The target is a Toprim domain-containing protein from Trebonia kvetii.

Target sequence: MPTRIYNPMAFEAAEKLGYIGISEGEFDAVILTTECGIPTVGVPGVDTWAKHKEWRLLFDGFESVLIFRDQDEPGLKLAQRIMSDVNNARVVNLPGKDPNETFLKHGREAIRHAAGL

Starting minibinder: MRTEERREMRRAARMVRRILLRALYAKENPEDEEEIEEKIEELLRELSKLDPKISDEVLPLLEKVFASARKKFARRERRKKKKKKKR

Modelled complex:
């Protein structure tokens, strides 16, 4: 069980744009970053996030922190905790169940529109 | 908040982020620890030049990460000395 941030290279690209995404796990982070033009990092889950209080500092300085949460109870808890810990964080409401499904069914612009981009 | 204060806060956030990411990388890649420790120390010197309001808020949160990195480095130096003594 890794205790790390996934796709950390996205931070540098996000710094240039002023916004960054957070997903649960690496797969959606990669889809959002490579296919949707939304630099996104993955976090392992709410319990791991809570153990690593210093991780909130990674998300300072962005105009928007965009949460692409899993549509289950642990995903809701993670999103709620991140919004409590991180300024300018908000949940993105997608037309599909997750970024990959939304990308395949509706395309990248649907995701970007839902994110307010 | 003023435009200059916002820029300074963003700069501080980037520096802190660089420090944290390097510390996380060192945990996963111990063979690179010496180079990473030098870069962390360099970044800490730059962070100490920032407005004390900003640095005082973030430094306590970084303490855990730095203590872990320092422990690892000290342990390696003791092992290097033991190997030298054996030879």

All structures and effects described here are computed predictions, and none has been confirmed by experiment.

Design 1 applies p.Leu20Glu, p.Glu28Gly and p.Leu61Gln to the starting binder, the first baseline. Leu20 rests on target Glu54, Leu57 and Leu58, Leu61 meets target Leu57, and Glu28 has no stable partner. The set is predicted to diminish binding sharply. No reliable complex emerges, plausibly because polar groups suit the target's leucine patch poorly.

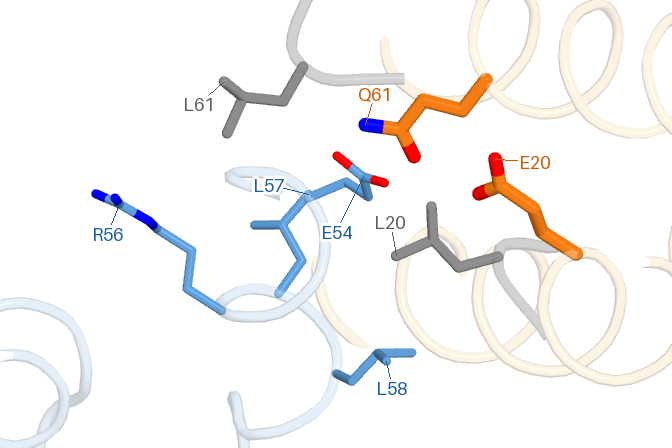
p.Leu20Glu and p.Leu61Gln near target Glu54, Leu57 and Leu58, with old side chains gray, new ones orange and target residues blue. Only one of the repeated predictions is pictured each time, with dashes for its possible hydrogen bonds; the text goes by what most predictions agree on, which may be fewer bonds.

Design 2 combines p.Met1His, p.Leu20Val and p.Ser55Tyr. Of the old residues, only Leu20 engages the target. This design is predicted to boost binding and becomes the baseline. Val20 keeps the same partners, His1 and Tyr55 find none, and binder Leu24 now reaches target Trp55. A smaller hydrophobe may let the helix settle closer, though its effect is not isolated.

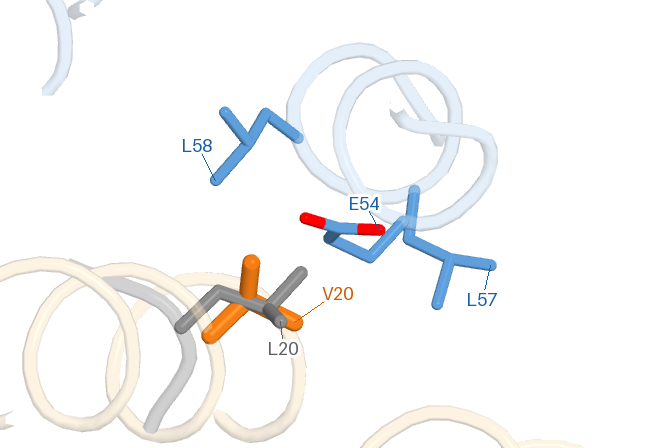
p.Leu20Val beside target Glu54, Leu57 and Leu58.

Design 3 carries p.Leu44Asp, p.Ser68Met and p.Lys85Arg, all at positions without steady target contact. Predicted binding is greatly diminished. Met68 grazes target Glu54 and binder Tyr25 gains target Arg4, which hardly explains the loss. Aspartate in place of a leucine in helix 2 may destabilize the binder itself.

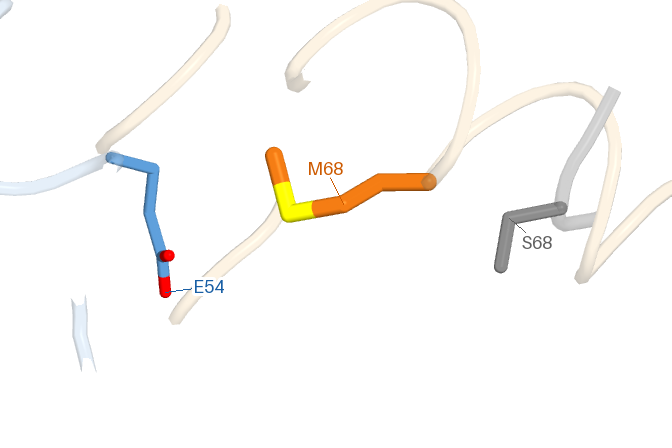
p.Ser68Met near target Glu54, with the old binder superposed on the new pose.

Design 4 introduces p.Arg17Lys, p.Val20Met and p.Glu28Val. Arg17, in helix 1, lies against target Phe11, Glu15, Leu58 and Phe62, forms a salt bridge with Glu15, and hydrogen-bonds to the backbone of Leu58 and Asp60. Val20 covers the leucine patch, and Glu28 skims target Pro2 and Thr3. The substitutions are predicted to diminish binding severely, leaving no dependable pose. Lysine keeps the charge but probably cannot reproduce arginine's spread of hydrogen bonds.

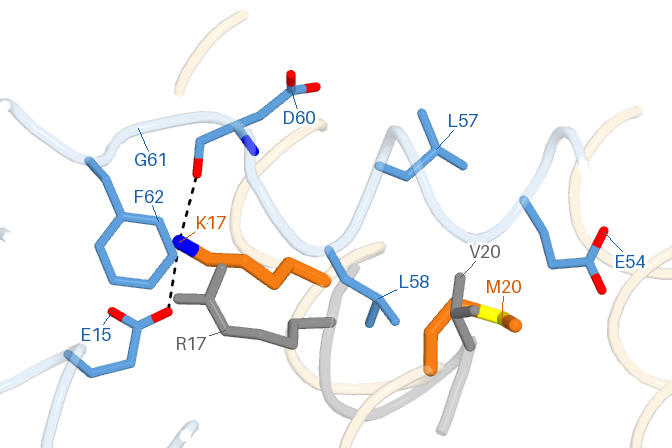
p.Arg17Lys and p.Val20Met near target Glu15, Leu57, Leu58 and Asp60.

Design 5 tests p.Leu21Tyr, p.Val58Pro and p.Leu61Arg. Leu21 sits on target Phe11 and Leu58, while in helix 3 Leu61 contacts target Leu57 and Val58 brushes it. Together they are predicted to diminish binding heavily. Tyr21 shifts to target Pro8, Pro58 has no partner, and Arg61 approaches target Arg56. Lost packing, charge repulsion and a proline inside a helix could all contribute.

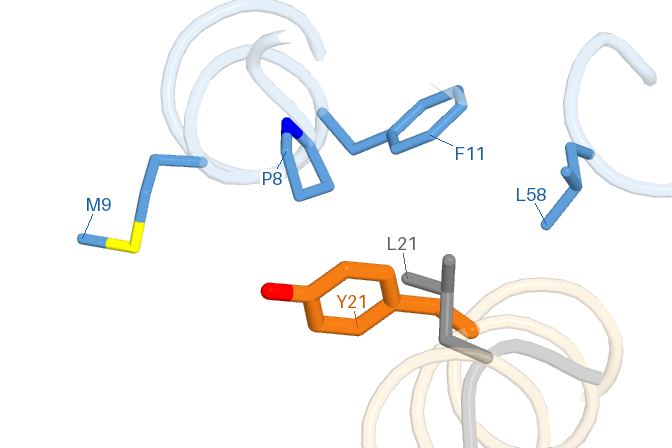
p.Leu21Tyr among target Pro8, Phe11 and Leu58.

Design 6 makes p.Arg17Gln, p.Arg18Val and p.Leu61Phe. Both arginines pair with target Glu15, and Leu61 leans on target Leu57. Binding is predicted to diminish steeply, and the binder has no convincing placement. Removing both positive partners of Glu15 is a likely cause.

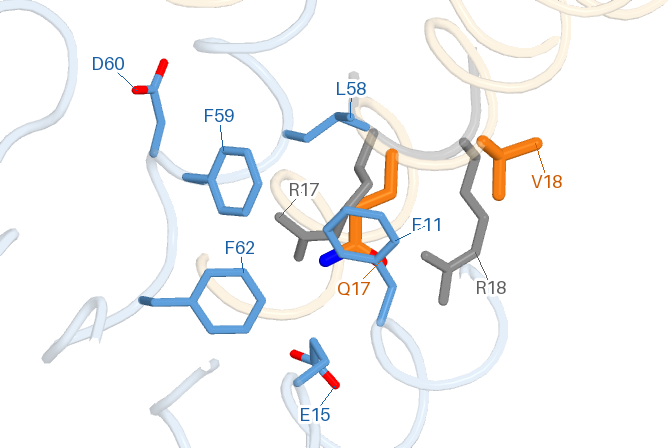
p.Arg17Gln and p.Arg18Val near target Phe11, Glu15 and Asp60.

Design 7 brings p.Leu24Gln, p.Lys27Val and p.Val65Leu. Leu24 touches target Trp55, Lys27 only just reaches target His52, and Val65 meets target Glu54. The combination is predicted to boost binding, so it becomes the baseline. Gln24 hydrogen-bonds to target Trp55 and the Thr3 backbone and lies against Arg4. Val27 makes no contact and Leu65 only grazes target Glu54. Binder Leu61 gains target Lys53, while Val20 loses target Leu57. The new hydrogen bonds may help secure this edge of the interface.

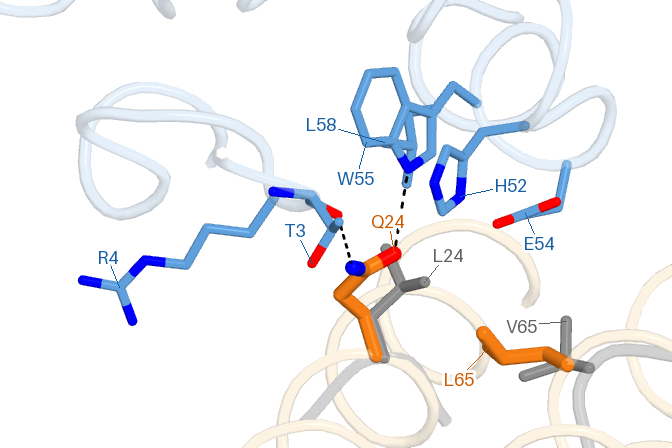
p.Leu24Gln and p.Val65Leu with target Thr3, Arg4, Glu54 and Trp55.

Design 8 comprises p.Glu28Tyr, p.Ser68Met and p.Arg70Leu. Glu28 now rests on target Arg4, and the other two have no lasting contact. The design is predicted to diminish binding. Tyr28 lies along target Thr3 and Arg4 and hydrogen-bonds to their backbone, Met68 skims target His52, and Leu70 stays clear. These contacts do not explain the decline, although Met68 also appears in design 3.

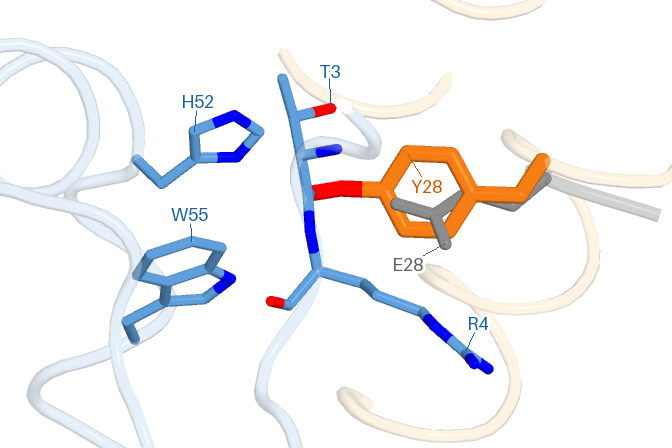
p.Glu28Tyr beside target Thr3 and Arg4.

Design 9 uses p.Ala13Leu, p.Leu21Met and p.Glu28Ser. Ala13 meets target Asp60, Leu21 target Phe11 and Leu58, and Glu28 target Arg4. Here the substitutions are predicted to diminish binding. Leu13 adds target Gly61 and Val20 regains target Leu57, but Met21 loses target Phe11 and Ser28 only brushes target Pro2 and Thr3. The lost packing may outweigh the gains.

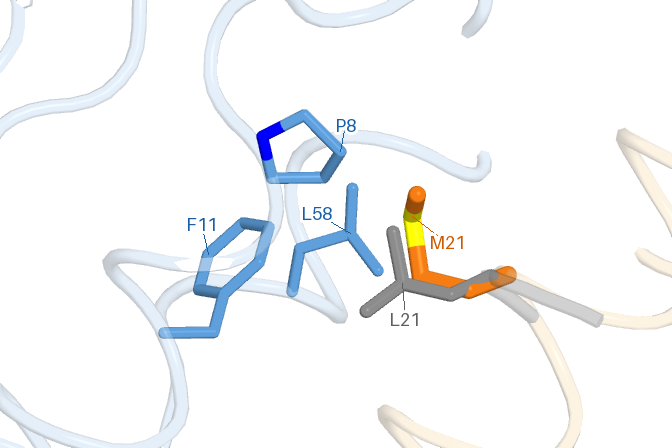
p.Leu21Met near target Pro8, Phe11 and Leu58.

Design 10 joins p.Gln24Leu, p.Glu28Tyr and p.Lys81Ala. Gln24 bonds to target Thr3 and Trp55, both it and Glu28 touch target Arg4, and Lys81 has no partner. This set is predicted to boost binding and is carried forward as the baseline. The restored Leu24 lightly touches target Glu54, Trp55 and Leu58, and Ala81 makes no contact. Tyr28 covers target Thr3 and Arg4 and hydrogen-bonds to the Thr3 backbone, perhaps taking over the role of Gln24. Given design 8, any benefit from tyrosine seems to depend on the accompanying substitutions.

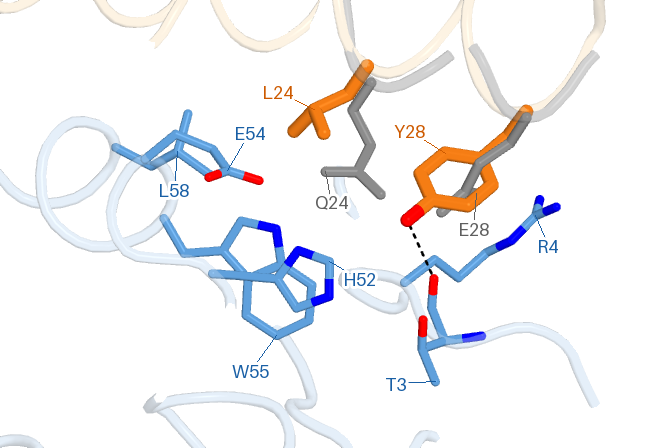
p.Gln24Leu and p.Glu28Tyr with target Thr3, Arg4 and Trp55.

Design 11 applies p.Pro30Leu, p.Glu57Arg and p.Phe73Ile to residues that do not steadily touch the target. Predicted binding is essentially unchanged, and the baseline stays. Only Arg57 finds a partner, forming a salt bridge with target Asp60. Such a pair may add little if it remains exposed to water.

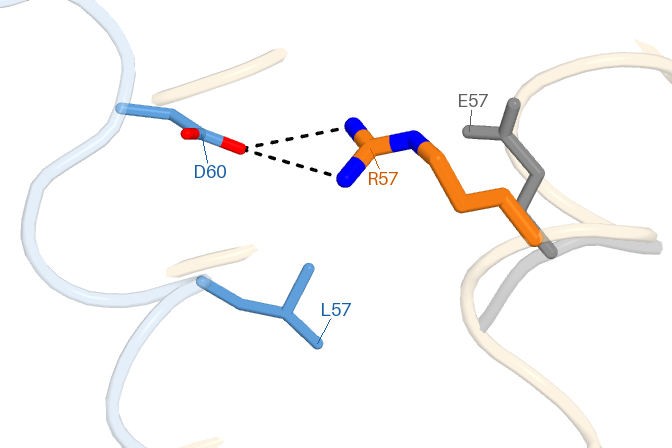
p.Glu57Arg near target Leu57 and Asp60.

Design 12 contains p.Ala23Val, p.Ile36Ala and p.Lys83Gly, again at positions without target partners. It is predicted to diminish binding substantially. The new residues make no contact either, yet binder Val58 loses target Leu57, and Leu61 loses target Lys53 and Glu54. Altered packing within the binder may displace helix 3.

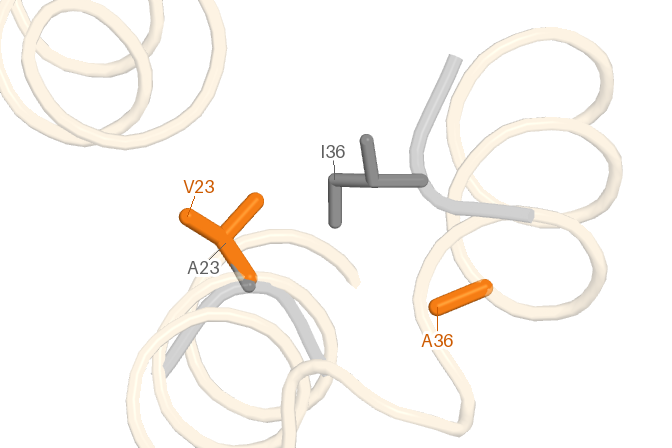
p.Ala23Val and p.Ile36Ala, with no target residue close enough to draw.

Design 13 introduces p.Arg14Tyr, p.Leu21Phe and p.Leu61Glu. Arg14 lies against target Glu15, Leu21 against target Phe11 and Leu58, and Leu61 against target Lys53, Glu54 and Leu57. The trio is predicted to diminish binding by a wide margin. Each new residue keeps those partners, but Glu61 puts negative charge beside target Glu54, and binder Tyr28 loses target Arg4. Repulsion is a plausible cause, as is the loss of positive charge near target Glu15.

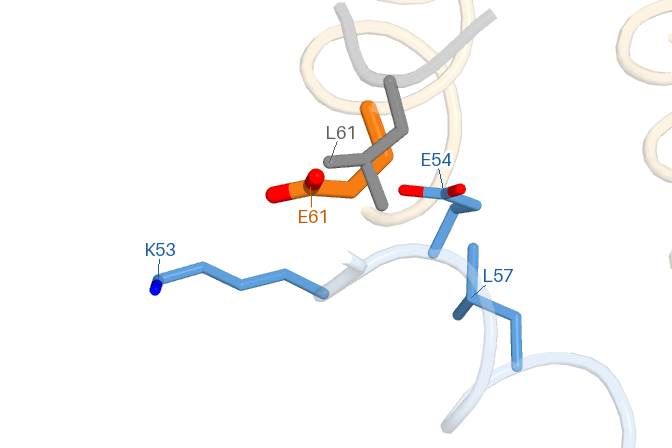
p.Leu61Glu against target Lys53, Glu54 and Leu57.

Design 14 makes p.Arg18Trp, p.Tyr28Ser and p.Leu65Ile. Arg18 pairs with target Glu15, Tyr28 holds target Thr3 and Arg4, and Leu65 meets target Glu54. Binding is predicted to diminish greatly. Trp18 spreads over target Phe11, Glu12 and Glu15, hydrogen-bonding to the last, and Ile65 keeps its partner. Ser28 merely grazes target Pro2, while binder Val58 and Leu61 lose target Leu57 and Lys53, respectively. The added bulk apparently cannot make up for the lost salt bridge and packing.

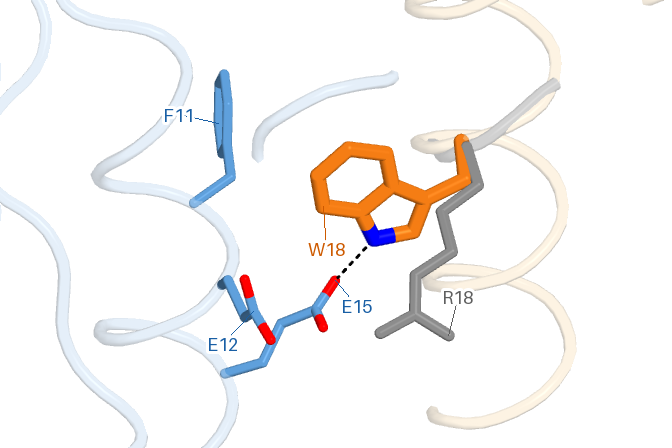
p.Arg18Trp beside target Phe11, Glu12 and Glu15.

Design 15 combines p.Arg14His, p.Arg18Asn and p.Leu65Ala. The arginines both engage target Glu15, and Leu65 rests on target Glu54. These substitutions are predicted to diminish binding. His14 hydrogen-bonds to target Glu15 and Ala65 keeps its partner, but Asn18 reaches nothing. Binder Val20 and Leu61 lose target Glu54 and Lys53, respectively. A hydrogen bond is probably a poor exchange for two positive charges near a carboxylate.

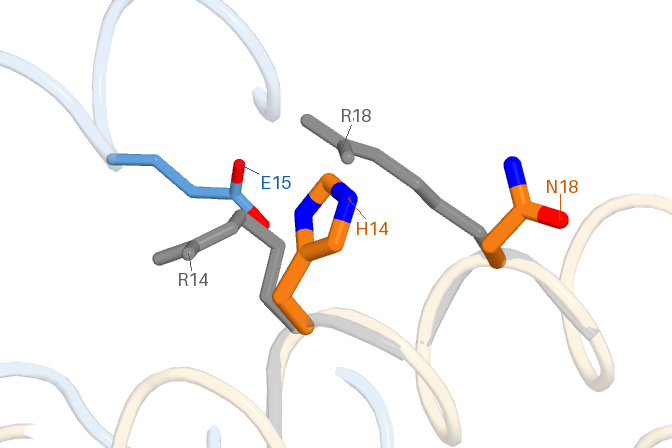
p.Arg14His and p.Arg18Asn near target Glu15.

Design 16 carries p.Ala13Ile, p.Arg17Val and p.Leu65Phe. Ala13 touches target Asp60, Arg17 links target Glu15 to the backbone of Leu58 and Asp60, and Leu65 touches target Glu54. The design is predicted to diminish binding drastically, with no credible pose. Short, nonpolar valine can supply none of arginine's polar interactions, which probably matters most.

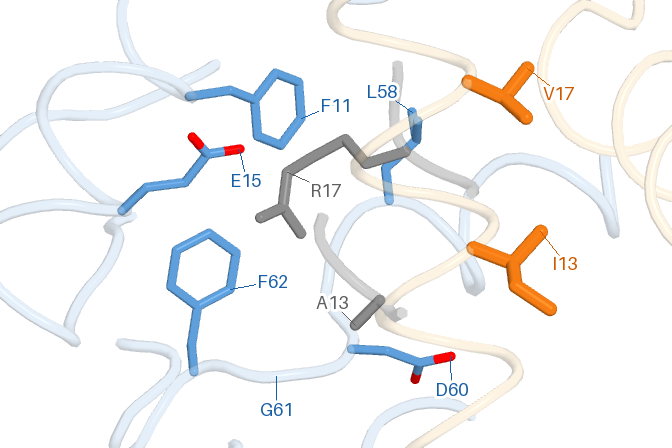
p.Arg17Val and p.Ala13Ile, superposed on the earlier design's pose, near target Phe11, Glu15 and Asp60.

Design 17 tests p.Ala13His, p.Arg17Trp and p.Leu61Tyr. Ala13 and Arg17 have the contacts just described, and Leu61 spans target Lys53, Glu54 and Leu57. Predicted binding is strongly diminished, and no trustworthy complex forms. Tryptophan offers bulk without arginine's charge, and the other rings may crowd the interface.

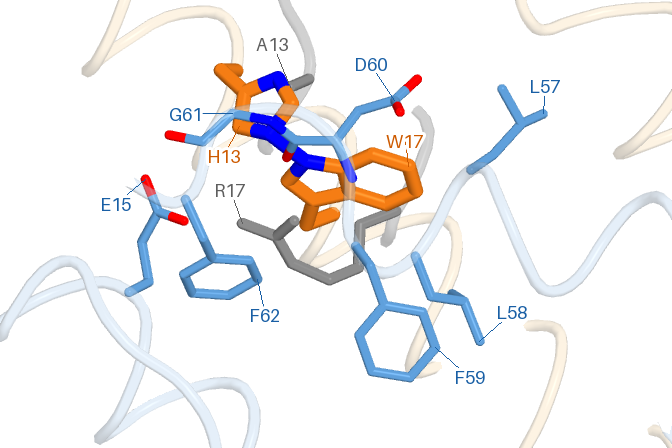
p.Arg17Trp and p.Ala13His near target Glu15, Leu58, Asp60 and Phe62.

Design 10 is the best overall, with a confidently modelled interface and a large predicted boost in binding over the start. It retains p.Met1His, p.Leu20Val, p.Lys27Val, p.Glu28Tyr, p.Ser55Tyr, p.Val65Leu and p.Lys81Ala.

Final sequence: HRTEERREMRRAARMVRRIVLRALYAVYNPEDEEEIEEKIEELLRELSKLDPKIYDEVLPLLEKLFASARKKFARRERRKAKKKKKR

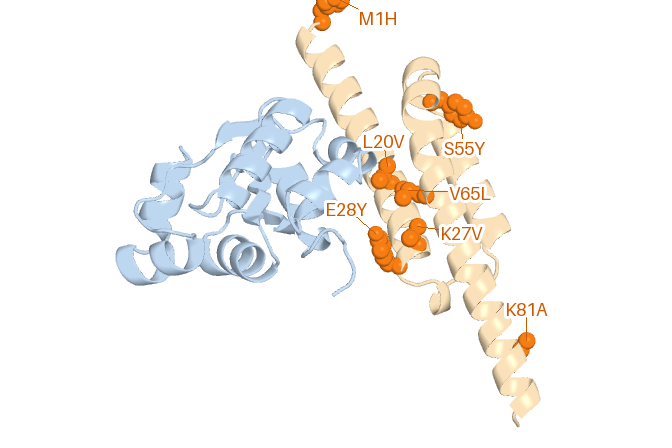
The final complex, with the target pale blue, the binder pale orange and side chains that differ from the start as orange spheres.

The predictions favor arginine at binder position 17, where it pairs with target Glu15, bonds to the backbone of Leu58 and Asp60, and lies against Phe11 and Phe62. Every design replacing it loses a reliable pose, although no substitution is tested alone. Binder Arg14 and Arg18 add favorable positive charge near target Glu15, and small Ala13 fits beside target Asp60.

The target's Phe11, Leu57 and Leu58 surface, with neighboring Lys53 and Glu54, appears to prefer aliphatic side chains: binder Val16, Val20, Leu21, Val58, Leu61 and Leu65. At the edge, target Thr3 and Arg4 suit a residue that both packs and hydrogen-bonds to backbone, such as Gln24, or Tyr28 alongside Leu24.

The predictions argue against acidic residues facing target Glu54, charged or aromatic residues at binder position 61, and aromatic residues at position 21. They also disfavor proline in helix 3 and substitutions that may weaken the binder's core, even away from the interface.